# Shaping a minibinder against a Cellulomonas ACT domain-containing protein

A methionine sits midway along a β-strand of the target, an ACT domain-containing protein from Cellulomonas. That strand, a neighbouring helix and the loop leading into the helix make up most of the binding site. All structures and binding outcomes described here come from computation, and none has been measured.

Target sequence: MDGHDTDDDPGDDGRSGPVTHDDTRWVGYVRADHRTGSIAALAGVFATRGVNVDSMATGDVHDDAGLVVVTFRAGERRARLLARTVERLPQVRAVLLRLADDERVRAAAVVRLPPGVAFQPPPEASVRWSGDTATGDPLLVEGPLADVELTVEAARAAGAHADAAVIQPPYA

Starting binder, 72 residues: SKKYKTLTLSIEPLGSDFNPELLIKFGKLGDKAWEIARDGDDEDLEELKEEIEDLKEEFADIYDFRIILEVN

The predicted pose of the binder on its target:
Amino acid sequence: MDGHDTDDDPGDDGRSGPVTHDDTRWVGYVRADHRTGSIAALAGVFATRGVNVDSMATGDVHDDAGLVVVTFRAGERRARLLARTVERLPQVRAVLLRLADDERVRAAAVVRLPPGVAFQPPPEASVRWSGDTATGDPLLVEGPLADVELTVEAARAAGAHADAAVIQPPYA
Amino acid sequence: SKKYKTLTLSIEPLGSDFNPELLIKFGKLGDKAWEIARDGDDEDLEELKEEIEDLKEEFADIYDFRIILEVN
């Protein structure tokens, strides 16, 4: 059946066709042992395989493990092979792979603008938010990854020093 | 009680393929951030900030990227 790309479900056209692109964006949630070398080993898997990594971020630590979130572009077959490779690392406890456009991929961002500059997320972005940039408080923004990214880009265009979207743990 | 609840270290944008040395070095700094969050102090945090700036300088003319450290 069809390969997995941005316009289809599990029954996508074959991804190995000449017109199929490796631009599909994935989010890998990696729970790894909270010890020296865990994040470096994970980075090494992506680095040595020439994967187009868009971001890598450490997350919260619970018990003796922490979350690392990697966003990258690859065809589905390559993405699933990467996930299995990561799962076999001795430092890795679990890997969850989702399409970046999956609504279950949630993110948050902090948006800071100069005092007195009002900003609100674009109306087309399906985000929850709080704060008041007019009083100098940062905005806290939460929603699907794509909507948070849209908000961050709009804030940067309005002169904000917005941090990158932080992808939230998948367990909520 | 711990000094820090969470140190979040992230790198973006990594828009080009085959950025292996930068990504590996970033991973090592991520490991340090995790160690500091567990048992570190303000001096350790300031040292990490210096290492982050050193990494940015090492690759500034070669790659377009951003490293963000957040302290909670």
């Amino acid at each position: 059946m069809d390969g997995h790309d941005t316009d289809d479900d599990p029954g996508d056209d074959g991804r190995s066709g000449p017109v199929t692109h490796d631009d599909t964006r994935w989010v890998g949630y990696v729970r790894a042992d909270h010890r020296t070398g865990s994040i470096a080993a994970l980075a090494g898997v992506f680095a040595t395989r020439g994967v187009n990594v868009d971001s890598m971020a450490t997350g919260d630590v619970h018990d003796d493990a922490g979350l690392v979130v990697v966003t990258f572009r690859a065809g589905e077959r390559r993405a699933r092979l990467l996930a299995r490779t990561v799962e076999r690392l001795p430092q890795v406890r679990a890997v969850l792979l989702r399409l970046a456009d999956d609504e279950r991929v949630r993110a948050a961002a902090v948006v800071r603008l100069p005092p007195g500059v009002a900003f609100q997320p674009p109306p087309e972005a399906s985000v929850r938010w709080s704060g008041d940039t007019a009083t100098g408080d940062p905005l806290l923004v939460e929603g699907p990854l794509a909507d948070v990214e849209l908000t961050v880009e709009a804030a940067r265009a309005a002169g904000a020093h917005a941090d990158a979207a932080v992808i939230q743990p998948p367990y909520a | 009680s711990k000094k820090y609840k969470t140190l979040t270290l992230s790198i973006e944008p990594l828009g080009s393929d085959f950025n292996p040395e930068l990504l590996i070095k970033f991973g090592k700094l991520g490991d340090k951030a995790w160690e500091i969050a567990r048992d570190g102090d303000d001096e350790d945090l300031e040292e990490l900030k210096e290492e982050i700036e050193d990494l940015k300088e090492e690759f500034a003319d070669i790659y377009d990227f951003r490293i963000i450290l957040e302290v909670n």

The binder's first strand pairs with the target's, with backbone hydrogen bonds from binder L9 and I11 to target T58 and M56. The binder's first helix lies across the rest of the site. Each candidate is made from, and compared with, the parent sequence, meaning the best design so far.

## 1. G30P

The predicted effect is strongly negative. Binder G30, in the first helix, only grazes target I39 and T58. Proline rests against both, but contacts elsewhere disappear, including the hydrogen bond from binder R38 to the backbone of target H34. Proline lacks a backbone NH and probably distorts the helix.

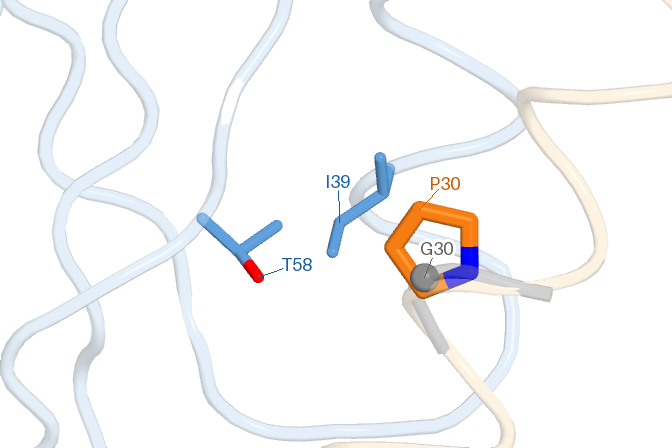
G30P beside target I39 and T58, with the old side chain in gray, the new one in orange and target residues in blue. Each close-up shows one of several predicted models, with close polar atoms joined by dashes; only those that persist from model to model count as bonds in the text.

## 2. D17P + G30A

The prediction is essentially unchanged, so the parent sequence stays. Proline at binder loop position 17 gives up a contact with target N52, while A30 settles against target I39. Alanine favors helices, and its apparent tolerance suggests that the trouble with G30P is specific to proline.

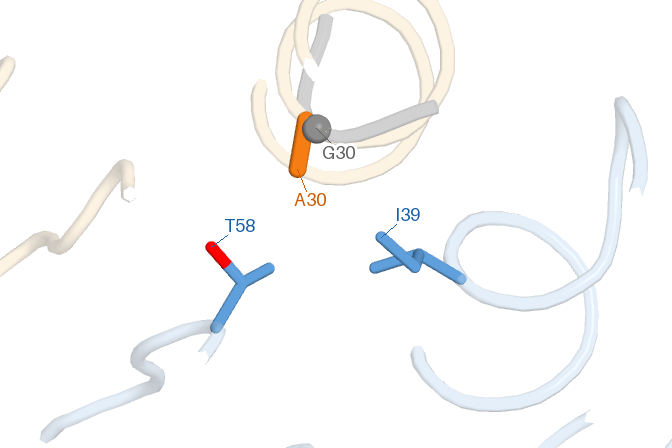
G30A with target I39 and T58.

## 3. L9Y + L14V

This pair brings a predicted loss. In the binder's first strand, Y9 keeps the backbone pairing with target T58 but loses leucine's additional hydrogen bond to that residue. Binder loop position 14 has no lasting contact before or after. A bulky ring may shift the strand, though neither mutation is tested alone.

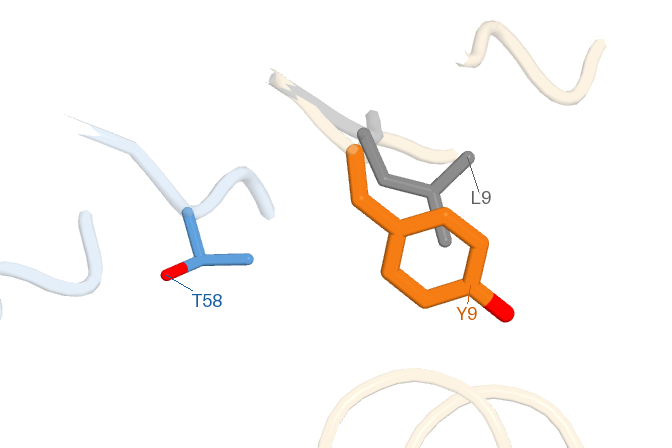
L9Y with target T58.

## 4. F18W + I24Y

The predicted effect is negative. In the binder's loop, W18 gains packing and a hydrogen bond to the backbone of target V53, where F18 has no consistent partner. In the helix, binder position 24 trades target A47 for G44. One of the larger rings may fit poorly, but the contacts do not reveal which.

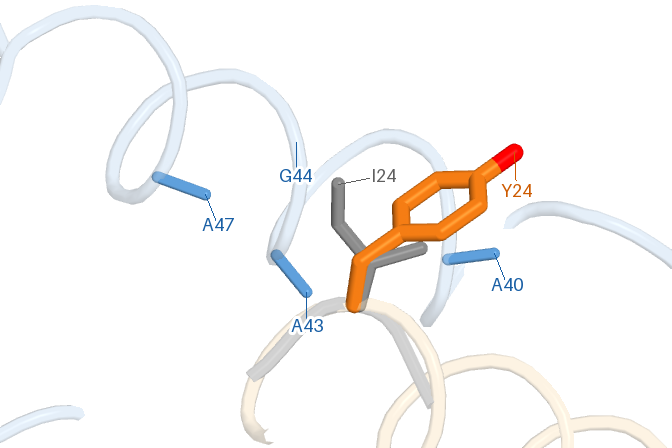
I24Y with target A40, A43, G44 and A47.

## 5. W34L

A predicted loss follows. Binder W34, on the first helix, lies against target H34, I39, T58, V61, G66 and V68, and its backbone hydrogen-bonds to H34. Leucine retains only I39, and binder R38 also loses its bond to target H34. Leucine is hydrophobic but seems too small to span this pocket.

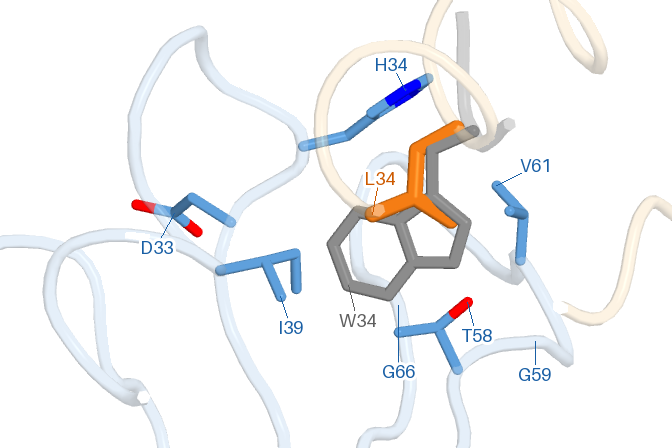
W34L with target residues including H34, I39, T58, V61 and G66.

## 6. D17P + F18L

There is no appreciable predicted change, and neither loop mutation is kept. Binder P17 preserves the contact with target N52 this time, and L18 reaches target V53. Leucine against valine is a sensible hydrophobic match, yet an added contact need not improve a design.

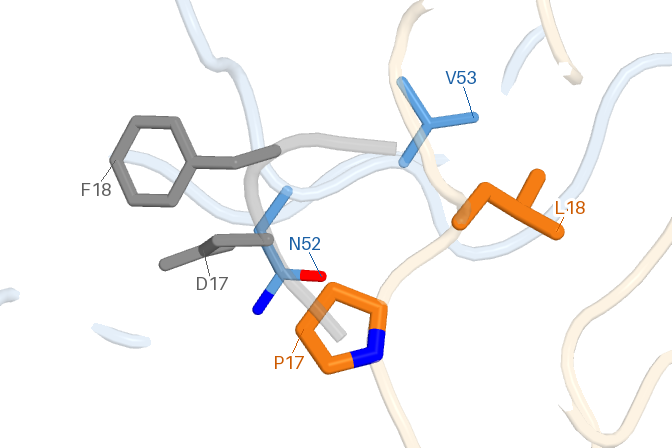
D17P + F18L with target N52 and V53, the old binder laid onto the new pose.

## 7. W34Y

The predicted effect is negative. Tyrosine at binder position 34 holds on to target H34 and I39, but loses T58, V61, G66, V68 and the backbone hydrogen bond. Taken with W34L, this suggests that the pocket needs the breadth of tryptophan's fused rings, beyond simply an aromatic or greasy side chain.

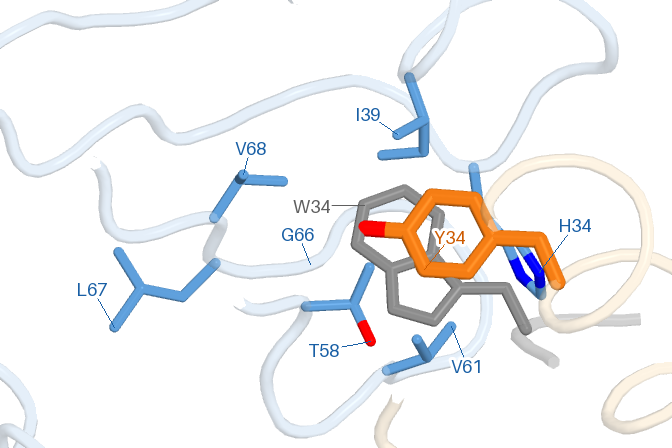
W34Y with target residues including H34, I39, T58, V61 and V68.

## 8. Y63Q

This mutation gives a predicted gain, and the candidate becomes the parent sequence. Binder position 63 lies in a loop and has no persistent target contact as either tyrosine or glutamine. Elsewhere, binder S16 gains packing and a backbone hydrogen bond with target N52. The benefit may be indirect, and the contacts do not explain how it arises.

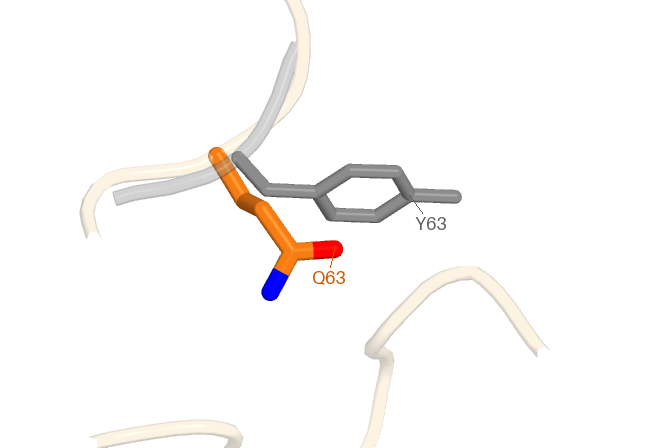
Y63Q, with no target residue close enough to be drawn.

## 9. P13A + G27A

The prediction stays level, and the pair is set aside. Binder A13 forms a backbone hydrogen bond with target D54, plausibly because alanine supplies the NH that proline lacks. In the helix, binder A27 presses on target I39 and A40, which glycine only brushes. Nearby packing rearranges, with binder L23 exchanging target A47 for V53, so gains and losses may cancel.

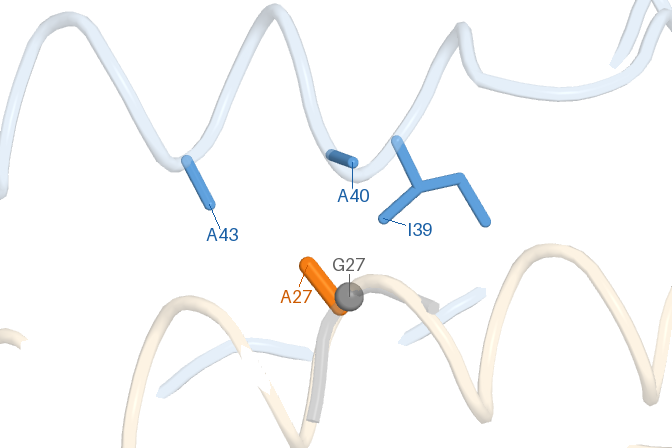
G27A with target I39, A40 and A43.

## 10. L9A + G27A

The result is a predicted loss. Binder A9 keeps its hydrogen bonds to target T58, and A27 again meets target I39 and A40. However, binder I11 no longer packs against target M56, and binder S16 leaves target N52. Leucine may brace the first strand in a way alanine cannot, although a cost from G27A is not excluded.

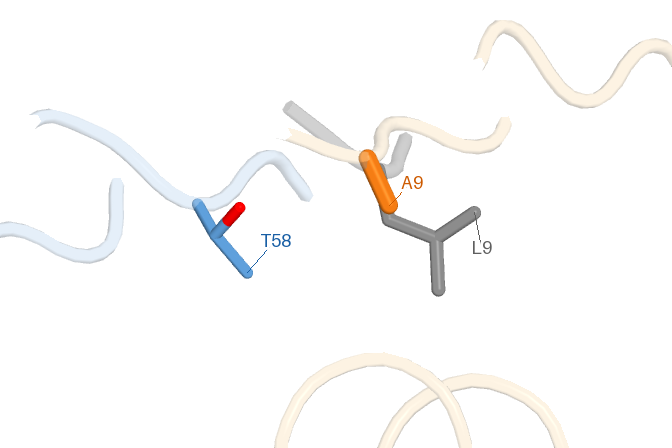
L9A with target T58.

## 11. T8E

The predicted effect is neutral, leaving the parent sequence in place. Binder T8, in the first strand, only skims target T58. Glutamate brings its negative charge near target D60, which would ordinarily be unfavorable. A flexible side chain with access to water may soften that repulsion.

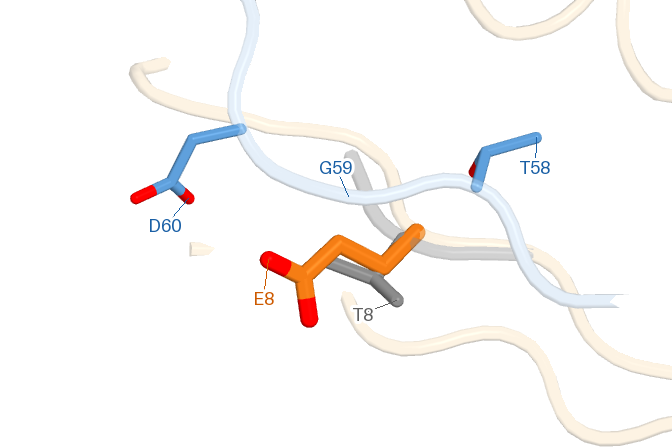
T8E with target T58, G59 and D60.

## 12. R66K + I68L

Little changes in the prediction, and these second-strand mutations are dropped. Binder K66 avoids the close approach of R66 to the similarly charged target R156, while binder L68 loses a faint contact with target A164. Binder D17 also replaces S16 against target N52. This edge of the interface appears to matter little.

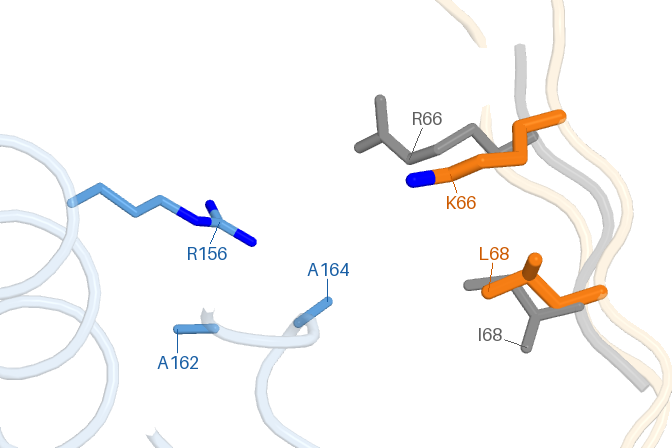
R66K + I68L with target R156, A162 and A164.

## 13. F26I

The predicted loss is large. Binder F26 extends from the first helix onto target M56, which isoleucine scarcely reaches. Binder S16 also lets go of target N52, and binder D17 moves near the likewise acidic target D54. Aromatic rings pack well against methionine's polarizable sulfur, and the shorter, branched isoleucine probably leaves a gap at the centre of the interface.

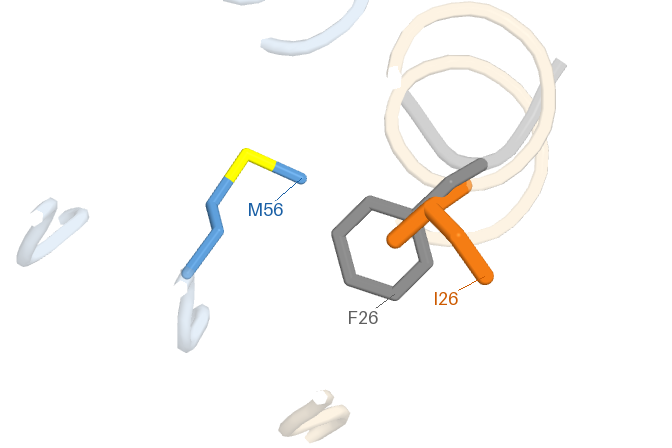
F26I with target M56.

## 14. L14K + G27A

Together these have a negative predicted effect. In the current parent sequence, binder L14 lies against target V53 and pairs its backbone with target D54, and lysine does neither. Binder A27 makes its familiar contacts with target I39 and A40. Losing the loop's hydrophobic foothold is a plausible cause, but the two mutations are not separated.

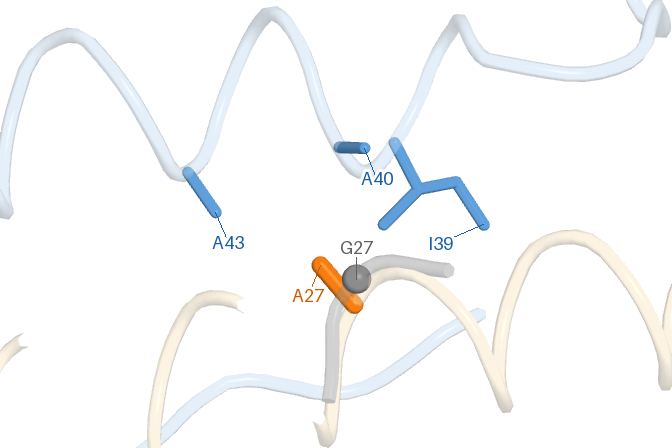
G27A with target I39, A40 and A43.

## 15. T8E + A37L

The predicted effect is positive, and both mutations join Y63Q in the parent sequence. On the first helix, binder L37 reaches target V61, where alanine makes no lasting contact. Binder E8 rests against target G59, still near D60.

Because T8E alone is neutral in the same background, A37L probably supplies the gain, either by itself or with E8. Leucine sits one helical turn from binder W34, which also touches target V61, so it appears to extend an existing hydrophobic patch.

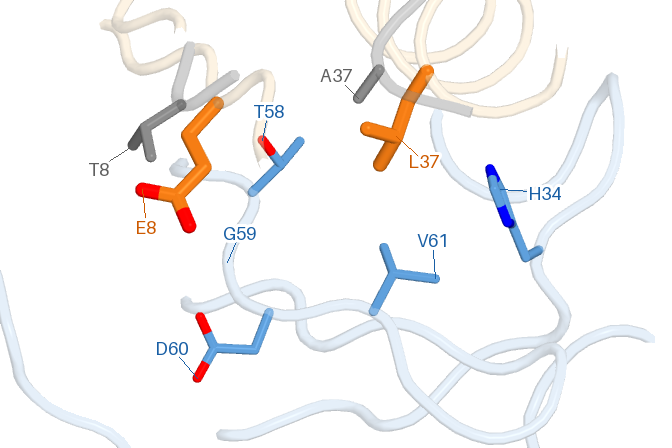
T8E + A37L with target H34, T58, G59, D60 and V61.

## 16. L7V + F18L

Neither a gain nor a loss is predicted, and the pair is not kept. Binder strand position 7 makes only glancing contact with target T58 as leucine or valine. Binder F18 already touches target V53 in this parent sequence, and L18 preserves that packing while adding a backbone hydrogen bond. Binder D17 also approaches the like charge of target D54.

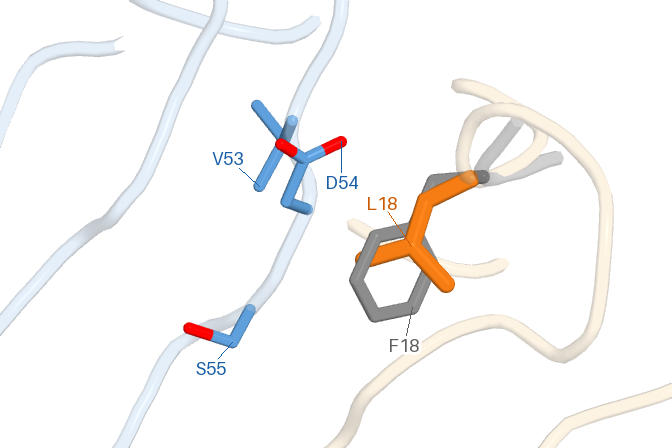
F18L with target V53, D54 and S55.

## 17. F18L

The prediction is again flat, and the parent sequence stands. Binder L18 makes the same packing and backbone bond with target V53 without L7V, so that mutation is unlikely to be masking a benefit. Either hydrophobic side chain seems adequate here.

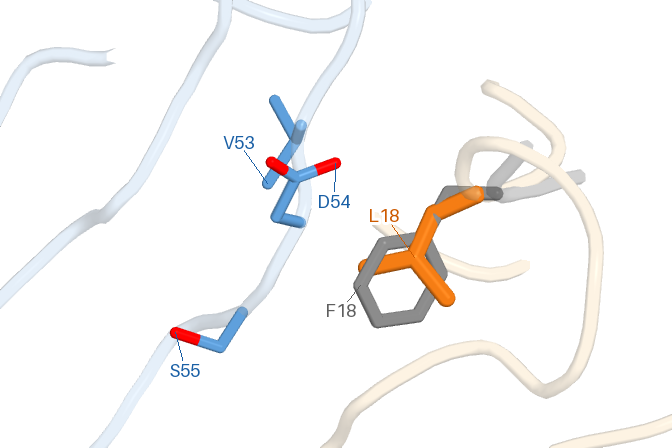
F18L as a single mutation, with target V53, D54 and S55.

## The resulting design

Candidate 15 is the best overall. It carries T8E + A37L + Y63Q and shows a large predicted gain over the starting binder, with a confidently modelled interface.

Final sequence: SKKYKTLELSIEPLGSDFNPELLIKFGKLGDKAWEILRDGDDEDLEELKEEIEDLKEEFADIQDFRIILEVN

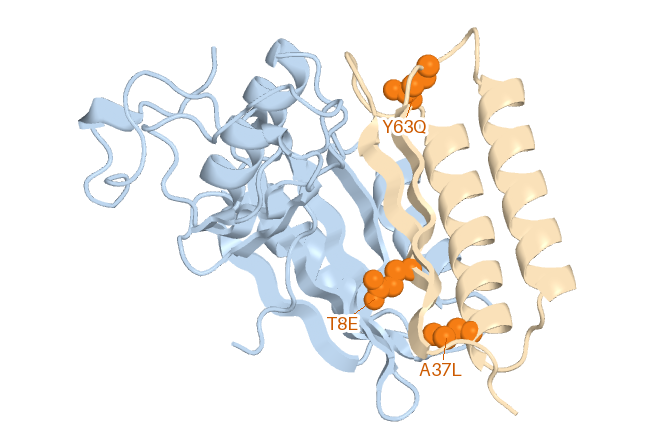
The whole final complex, with the target in pale blue, the binder in pale orange and side chains that differ from the start as orange spheres.

## What this target wants from a binder

The predictions favor a helix that presents large hydrophobic side chains beside a paired strand. The clearest preferences are phenylalanine at binder position 26, against target M56, and tryptophan at 34, in the pocket around target H34, I39 and V61. Leucine at binder position 37 appears to extend that patch. Glutamine is favored over tyrosine at binder position 63, for reasons the contacts leave open.

Binder L9 and I11 supply backbone pairing with target T58 and M56. Binder D31 accepts hydrogen bonds from the backbone of target G37 through A40, a natural role for aspartate at the start of a helix, while binder L23 covers target F46, A47, V53 and M56. Binder positions 11, 23 and 31 are never mutated, so their importance is inferred from structure alone.

The predictions argue against proline at binder position 30 and against smaller side chains at 26 or 34. Keeping leucine at 9 and 14 and isoleucine at 24 looks prudent, though that evidence comes from paired mutations. Extra backbone bonds at binder positions 13 and 18, or relief of the like-charge pairing at 66, bring no clear predicted benefit in these candidates.